# Fitting an antibody to a DUF4258 domain

A site that mixes exposed backbone, nonpolar side chains and charges poses a chemical problem: a binder must cover the greasy patches while replacing the hydrogen bonds that polar groups lose with water. Our target is a DUF4258 domain-containing protein from unclassified Caldilineaceae, and the binder is an antibody Fv. No experiment stands behind these structures or binding outcomes; all are predictions.

Target sequence: MAFQLHRFAETLASPDAVSPSKSSPMVQLYYRLYPDLRGRNRYVCIVLKRAHGYSFILTAYLTRRIQGERE

Starting binder: VH: EVQLVESGGGLVQPGGSLRLSCAASGFTFSYYYIHWVRQAPGKGLEWVGWISASLDDTDYADSVKGRFTISADTSKNTAYLQMNSLRAEDTAVYYCARNGPALRYWGQGTLVTVSS VL: DIQMTQSPSSLSASVGDRVTITCRASQDIYKFLAWYQQKPGKAPKLLIYSAYFLHSGVPSRFSGSGSGTDFTLTISSLQPEDFATYYCQQRYHTRYTFGQGTKVEIK

Structure prediction before any mutation:
């Protein structure tokens, strides 16, 4: 997942929402809406693992909604 | 529906302290930033700071850093603005707002007057 | 911090006029700009997000344009209810900054 690298940086620096991973307390999902993207999946979601002294991206994808929100 | 309600405003002397509350409902509180924005009488909007419960983090405008503290109680879906060492220039209506692509949801505001 | 400069500070116009308000950022903010309308005694109300996306329920006479550092809010045919103060705001960074506002008065 390497397209539009500035979008990854923007999403991590100024997310619209940050939700927890259901399965791992050290993992958070960072979301930012890009309303001019094609299709219905207009959120960039970055899955970030945080540990003492470091963090790294596990994966990134486009999605329609924020996981765990009712709508 | 998303709602934000500020409370705790009032009259306070210079050098005093006051705590504002922002009670939130209709969304998952910890997922979003809660921003404080103020407006002095007859003036424009000024960003004060934010808190994110998920990130366990805050940030502040330079004009209030060191004097104001933002906190949250996620069990009560409430953010707080603790204002210390208040000055006359802090007189304003204080709004809380939830982030997103923009500040879509705002409270009604609460007036803080700092005067002798 | 990113400075936002709005112009004009105020304007007077007649019902039916096309009104243009500009906003300039001190650095590239791409399209991460919002416009708000505020009436006396009320909280600001979102009009436009991401420079040109109209918020739900906002009349189509409002439109936004621009990217980078220069942005415009246009009211194509001013109505009596559009008397208000308008603010631009960047959200490229989490340290939000607002323009100083533009007061629109109906002649």
């Amino acid at each position: 997942m390497a397209f539009q690298l500035h979008r990854f940086a923007e999403t991590l620096a100024s997310p619209d929402a940050v939700s927890p991973s259901k399965s791992s307390p050290m993992v958070q999902l960072y979301y930012r809406l890009y309303p001019d993207l094609r299709g219905r999946n207009r959120y960039v979601c970055i899955v970030l693992k945080r540990a003492h002294g470091y963090s790294f991206i596990l994966t990134a994808y486009l999605t329609r909604r924020i996981q765990g929100e009712r709508e | 529906e998303v709602q934000l309600v500020e409370s705790g405003g009032g009259l306070v002397q210079p050098g005093g302290s006051l705590r504002l509350s922002c009670a939130a409902s209709g969304f998952t509180f910890s997922y979003y930033y809660i921003h404080w924005v103020r407006q002095a009488p007859g003036k424009g909007l000024e960003w004060v700071g934010w808190i994110s419960a998920s990130l366990d983090d805050t940030d502040y405008a330079d004009s209030v850093k060191g004097r104001f503290t933002i906190s949250a109680d996620t069990s009560k879906n409430t953010a707080y603005l603790q204002m210390n060492s208040l000055r006359a220039e802090d007189t304003a209506v204080y709004y809380c707002a939830r982030n997103g692509p923009a500040l879509r949801y705002w409270g009604q505001g609460t007036l803080v007057t700092v005067s002798s | 911090d990113i400075q936002m400069t709005q112009s004009p500070s105020s304007l007077s116009a007649s019902v039916g006029d096309r009104v243009t308000i500009t906003c300039r950022a001190s650095q590239d903010i791409y399209k991460f700009l919002a416009w708000y309308q505020q009436k006396p005694g009320k909280a600001p109300k979102l009009l436009i997000y991401s420079a040109y996306f109209l918020h739900s329920g906002v009349p189509s006479r409002f439109s936004g344009s621009g990217s980078g550092t220069d942005f415009t809010l246009t009211i194509s045919s001013l109505q009596p209810e559009d008397f208000a103060t308008y603010y631009c705001q960047q959200r490229y960074h989490t340290r939000y900054t607002f323009g100083q506002g533009t007061k629109v008065e109906i002649k």

Numbering is sequential along each chain. Binder residues are marked VH or VL, and unmarked residues belong to the target. Each variant is built from the parent sequence, the best design so far, and replaces it only where stated.

## VL Phe32 to Trp, VL Tyr92 to Ala

This variant is predicted to bind more strongly than the starting design. In CDR-L1, VL Trp32 keeps the old ring's contacts with Glu10, Arg32 and Tyr34, and adds a hydrogen bond to Glu10, which phenylalanine cannot donate. That may outweigh the Glu10 contact given up by VL Ala92 in CDR-L3. Both substitutions enter the parent sequence.

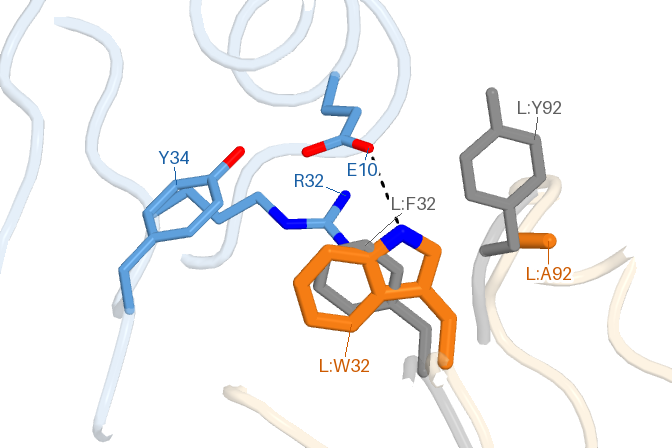
VL Phe32 to Trp and VL Tyr92 to Ala near Glu10, Arg32 and Tyr34, with old side chains gray, new ones orange and target residues blue. Dashes in these pictures mark polar contacts in a single prediction; only those that persist from model to model count as bonds in the text.

## VH Leu55 to Val, VL Trp32 to Phe

Here predicted binding moves downward. The shorter VH Val55 in CDR-H2 still reaches Tyr30 but loses Val18, while VL Phe32 forfeits the hydrogen bond to Glu10. Either loss could be responsible.

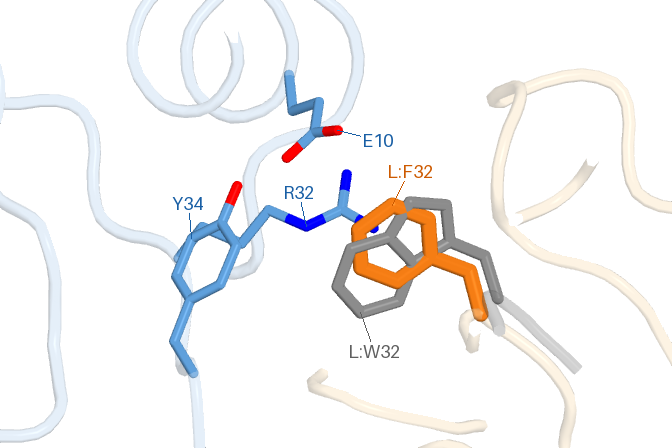
VL Trp32 to Phe beside Glu10, Arg32 and Tyr34.

## VH Ser54 to His, VL Tyr49 to Met

If the binder takes on this pair, its predicted engagement is impaired. VH Ser54 in CDR-H2 hydrogen-bonds to the Val18 backbone and to Gln28; histidine loses both bonds and lies against Val18, Ser19 and Pro20. In the framework, VL Met49 preserves the Pro35 contact.

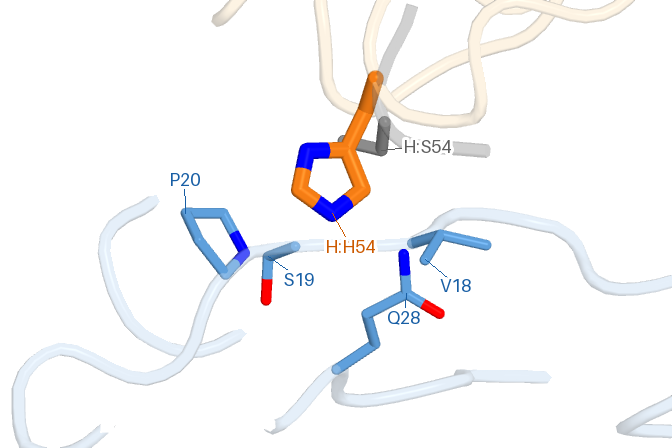
VH Ser54 to His with Val18, Ser19, Pro20 and Gln28.

## VH Tyr31 to Lys, VH Gly100 to Ser, VL Phe53 to Leu

Built from the parent sequence, this variant is predicted to be much the weaker binder. No reliable pose emerges, so the cause is unclear. In the parent sequence, VH Tyr31 (CDR-H1) pairs backbones with Val18 and touches Ser19, Pro20 and Ile66. VH Gly100 (CDR-H3) grazes Asp16, and VL Phe53 (CDR-L2) covers Pro35 and Asp36.

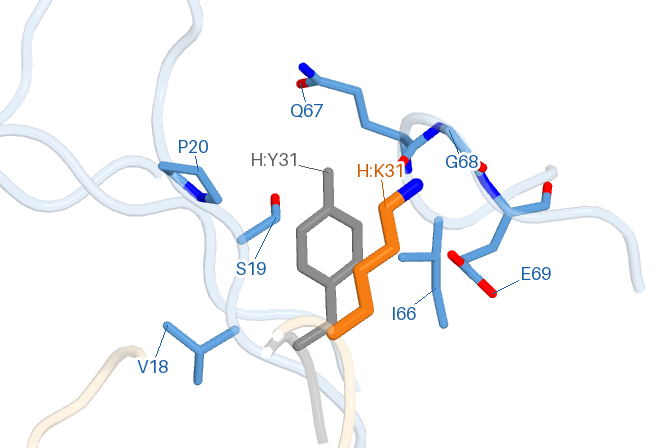
VH Tyr31 to Lys, laid onto the parent's pose, near Val18, Ser19, Pro20 and Ile66.

## VH Tyr32 to Trp, VL Phe53 to Met

These substitutions leave predicted binding about flat. In CDR-H1, VH Trp32 retains the contacts with Ala17 and Ile66 and the hydrogen bond to Glu69, and also reaches Asp16. VL Met53 keeps Pro35 but loses Asp36. One hydrogen-bonding aromatic appears able to stand in for another.

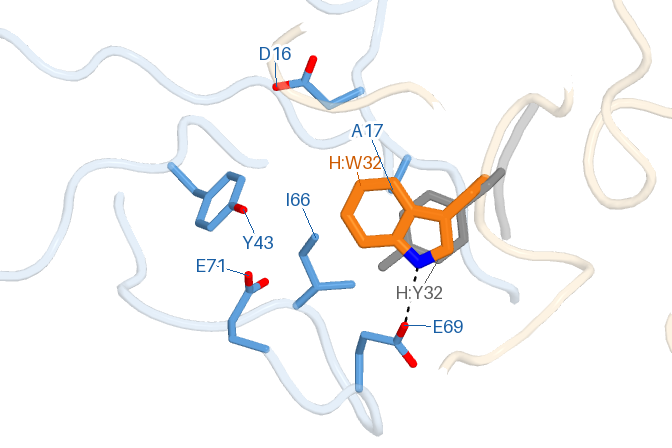
VH Tyr32 to Trp among Asp16, Ala17, Ile66 and Glu69.

## VH Gly100 to Tyr, VL Thr94 to Asn

This variant is a far weaker predicted binder. VH Tyr100 gains contacts with Asp16 and Leu33 and a hydrogen bond to Tyr43. However, its neighbors let go: VH Asn99 of the Pro15 backbone, and VH Pro101 of Leu33. The added side chain may displace the loop. In CDR-L3, VL Asn94 also loses the Ser14 contact.

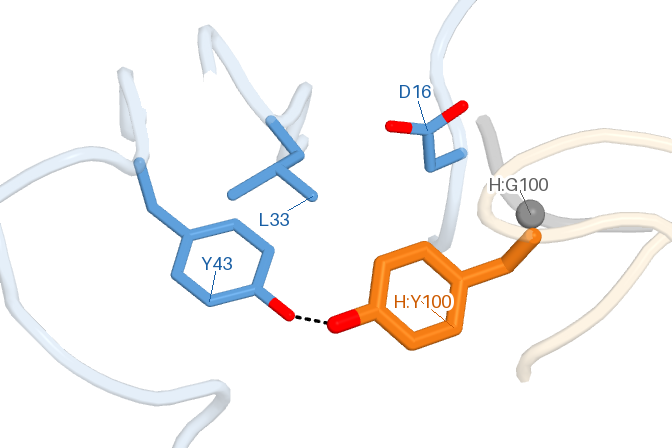
VH Gly100 to Tyr beside Asp16, Leu33 and Tyr43.

## VH Ser30 to Lys, VH Ser54 to Thr, VH Gly100 to Ser

The predicted direction for binding is downward. VH Lys30 in CDR-H1 reaches Pro20, VH Thr54 keeps serine's hydrogen bonds, and VH Ser100 meets Asp16. Yet VH Pro101 again leaves Leu33, and VL Arg91 rearranges its bonds to Ser14. Even a small replacement for glycine may disturb this region.

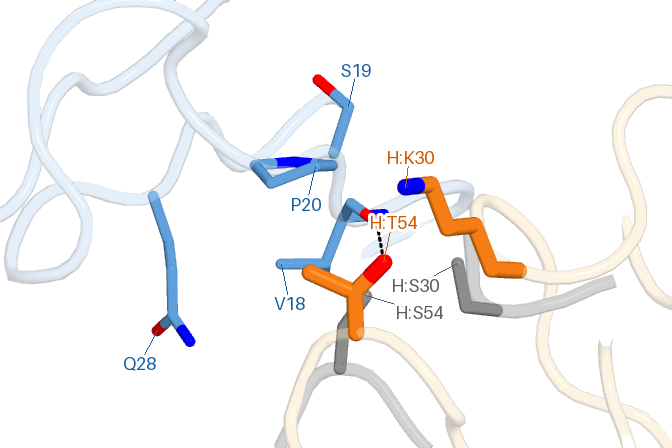
VH Ser54 to Thr and VH Ser30 to Lys near Val18, Ser19, Pro20 and Gln28.

## VH Tyr33 to Glu, VH Gly100 to Ile

With this pair, engagement will likely be severely impaired. There is no dependable pose to interpret. Plausibly, losing the CDR-H1 ring that rests on Pro15 and adding a branched side chain near Asp16 both hurt.

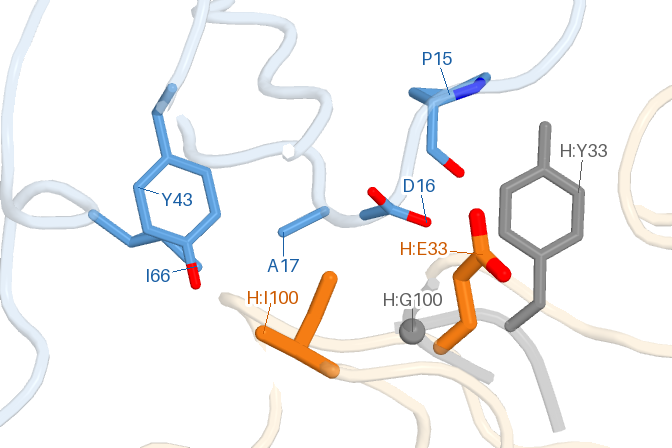
VH Gly100 to Ile and VH Tyr33 to Glu near Pro15, Asp16 and Tyr43.

## VH Leu55 to His, VL Arg91 to Lys

Against the parent sequence, this variant is predicted to be much weaker. In CDR-L3, VL Lys91 keeps the Asp16 salt bridge but loses arginine's hydrogen bonds to Ser14, suggesting that charge alone cannot replace the branched guanidinium group. VH His55 trades Tyr30 for a bond to Gln28, while VH Ser54 detaches from Val18.

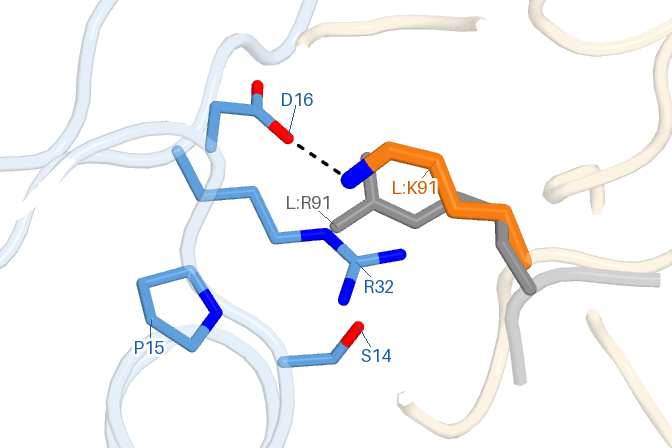
VL Arg91 to Lys with Ser14, Pro15, Asp16 and Arg32.

## VH Leu55 to Tyr, VL Phe53 to Leu

These substitutions send predicted binding sharply down. VH Tyr55 makes no lasting contact where leucine covers Val18 and Tyr30, and VL Leu53 holds only Pro35. CDR-H1 loses Ile66 while VL gains bonds to Asp36, suggesting a shifted pose.

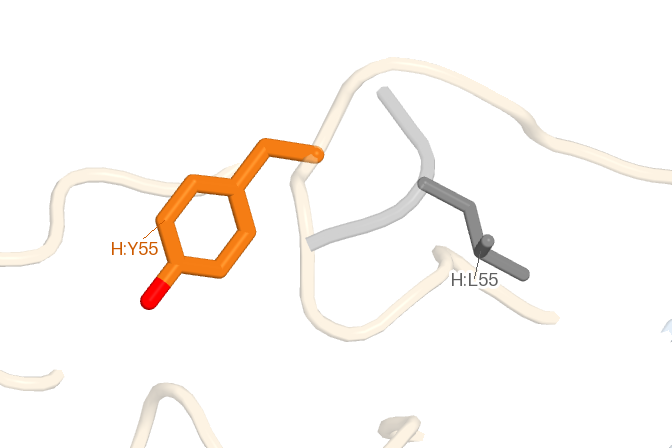
VH Leu55 to Tyr, with the old binder laid onto the new pose and no target residue close enough to draw.

## VH Tyr33 to Pro, VL Tyr30 to Glu

This variant is expected to bind far more weakly. VH Pro33 only skims Pro15, and VH Asn99 loses its bonds to the Pro15 and Asp16 backbone. In CDR-L1, VL Glu30 gains a hydrogen bond to His6 but brings negative charge close to Glu10.

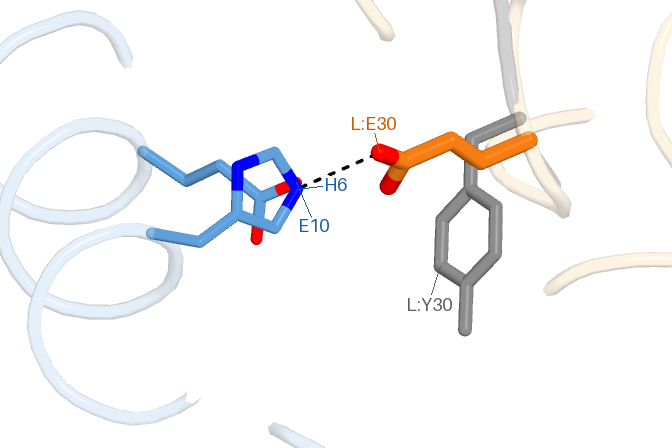
VL Tyr30 to Glu beside His6 and Glu10.

## VH Tyr31 to Ile, VH Ser52 to Leu, VL Phe53 to Tyr

Here predicted binding moves upward. VH Ile31 preserves the backbone pairing with Val18 and lies against Ala17, Val18 and Ser19. In CDR-H2, VH Leu52 reaches Val18, where serine has no steady contact. VL Tyr53 retains Pro35 and Asp36. Better nonpolar coverage of Val18 is a reasonable explanation, and all three substitutions join the parent sequence.

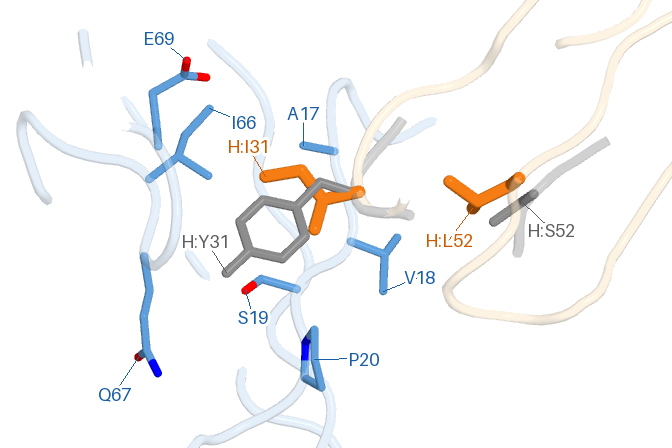
VH Tyr31 to Ile and VH Ser52 to Leu around Ala17, Val18 and Ser19.

## VH Leu55 to Phe, VH Gly100 to Lys

If the binder adopts this pair, engagement will likely be impaired. VH Phe55 exchanges Tyr30 for Ser19 and Pro20, and VH Lys100 reaches Asp16, Tyr43 and Ile66. These additions apparently fail to offset the losses, which include the VH Ser54 bond to Val18 and the VH Pro101 contact with Leu33.

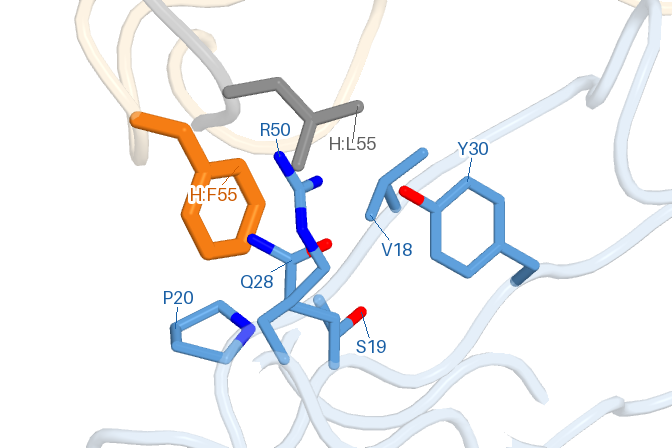
VH Leu55 to Phe near Val18, Pro20, Gln28 and Tyr30.

## VH Tyr32 to Met, VL Tyr49 to Pro

Of parent and variant, the variant is the weaker predicted binder. VH Met32 loses the hydrogen bond to Glu69 and only brushes Ala17. VL Pro49 abandons Pro35. Each substitution removes a ring that was in contact with the target.

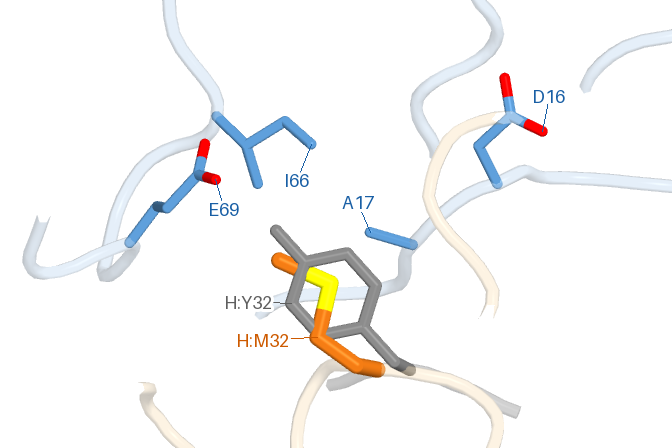
VH Tyr32 to Met among Asp16, Ala17, Ile66 and Glu69.

## VH Ser54 to Tyr, VL Trp32 to Asn

These substitutions bring predicted binding up. VH Tyr54 trades serine's bond to the Val18 backbone for coverage of Val18, Ser19, Pro20 and Gln28. Histidine makes similar contacts in a losing variant, so coverage alone is an incomplete explanation. VL Asn32 gives up tryptophan's packing but hydrogen-bonds to both Glu10 and Arg32, as suits an amide that can donate and accept. Both enter the parent sequence.

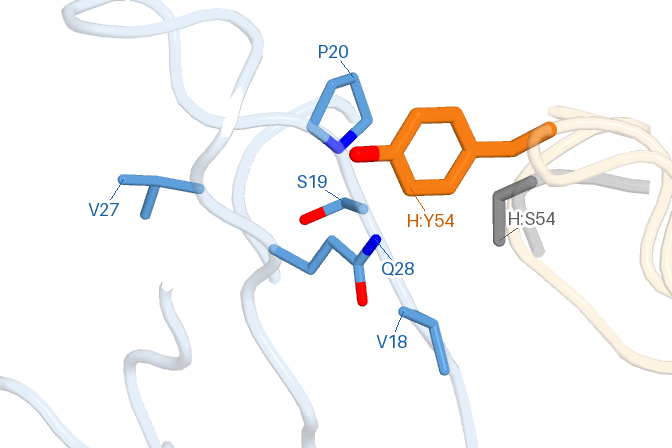
VH Ser54 to Tyr beside Val18, Ser19, Pro20 and Gln28.

## VH Thr28 to Ser, VL Ala92 to Leu

This variant is predicted to bind about as well as the parent sequence. In CDR-H1, VH Ser28 keeps a hydroxyl and the bonds to the Gly68 and Arg70 backbone. VL Leu92, like alanine, scarcely meets Ala13 and Ser14.

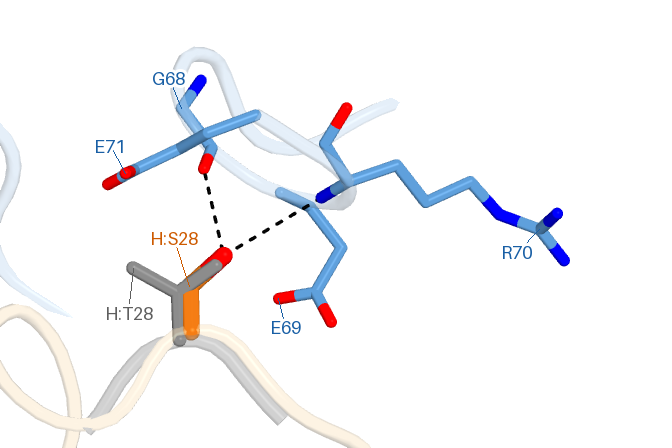
VH Thr28 to Ser near Gly68, Glu69 and Arg70.

## VH Asn99 to Thr, VL Tyr53 to Glu

The predicted direction for binding is upward. In CDR-H3, VH Thr99 hydrogen-bonds to Asp16 in place of the Pro15 backbone, and VH Tyr33 gains a backbone bond with Asp16. VL Glu53 leaves Pro35 and sits by the like-charged Asp36, so its contacts do not explain the gain. The bonds to Asp16 are the likelier source, but both substitutions pass into the parent sequence.

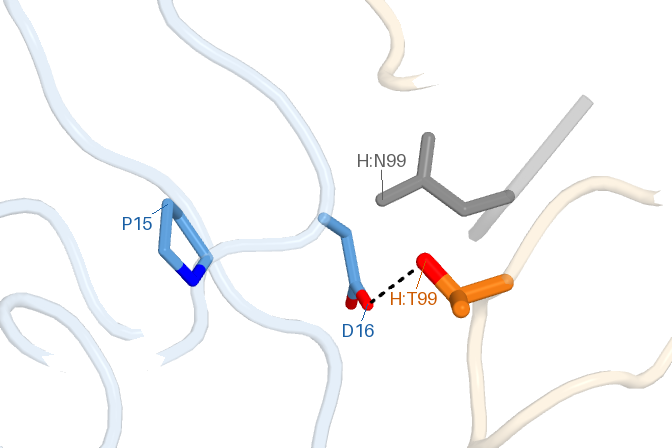
VH Asn99 to Thr beside Pro15 and Asp16.

## VH Tyr33 to Asn, VL Thr94 to Ser

With this pair, engagement will likely be greatly impaired. VH Asn33 loses the ring's packing against Pro15 and Val18 and the backbone bond with Asp16; VH Thr99 also releases Asp16. VL position 94 is marginal before and after, which points toward the lost tyrosine.

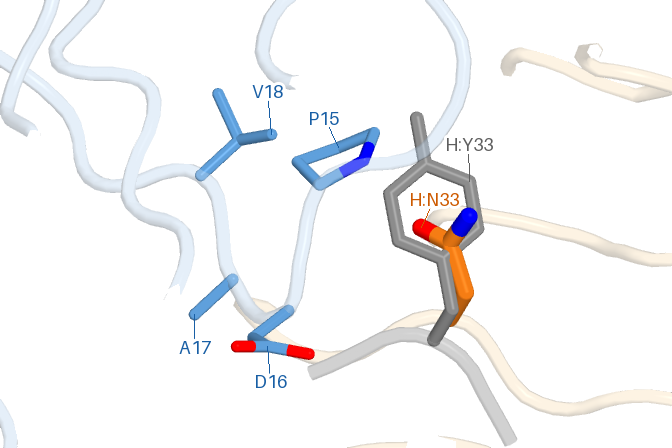
VH Tyr33 to Asn with Pro15, Asp16, Ala17 and Val18.

## What the target asks of a binder

The best design is the variant that introduces VH Thr99 and VL Glu53. It also carries VH Ile31, Leu52 and Tyr54 and VL Asn32 and Ala92. It has a confidently modelled interface and is predicted to bind far better than the start.

Final binder: VH: EVQLVESGGGLVQPGGSLRLSCAASGFTFSIYYIHWVRQAPGKGLEWVGWILAYLDDTDYADSVKGRFTISADTSKNTAYLQMNSLRAEDTAVYYCARTGPALRYWGQGTLVTVSS VL: DIQMTQSPSSLSASVGDRVTITCRASQDIYKNLAWYQQKPGKAPKLLIYSAYELHSGVPSRFSGSGSGTDFTLTISSLQPEDFATYYCQQRAHTRYTFGQGTKVEIK

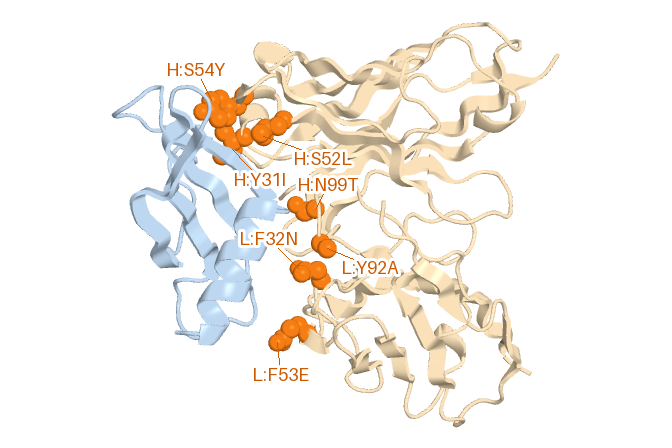
The final complex, with the target pale blue, the binder pale orange and side chains that differ from the start as orange spheres.

Because substitutions come in groups, single-position lessons remain inferences. The predictions favor a binder centered on the stretch from Ser14 to Pro20. Val18 takes a backbone partner at VH 31 and nonpolar cover from VH Ile31, Leu52 and Tyr54. VH Tyr33 rests on Pro15, while VH Thr99 and VL Arg91 supply a hydroxyl and a positive charge to Asp16. At the flanks, the predictions favor a hydrogen-bonding aromatic at VH 32 for Glu69, a donor at VL 32 for Glu10, and VL Tyr49 against Pro35 and Asp36.

They disfavor replacing VH Tyr33, Leu55 or Gly100, or VL Arg91: every variant that does so is predicted to bind worse, even when the new side chain adds contacts of its own.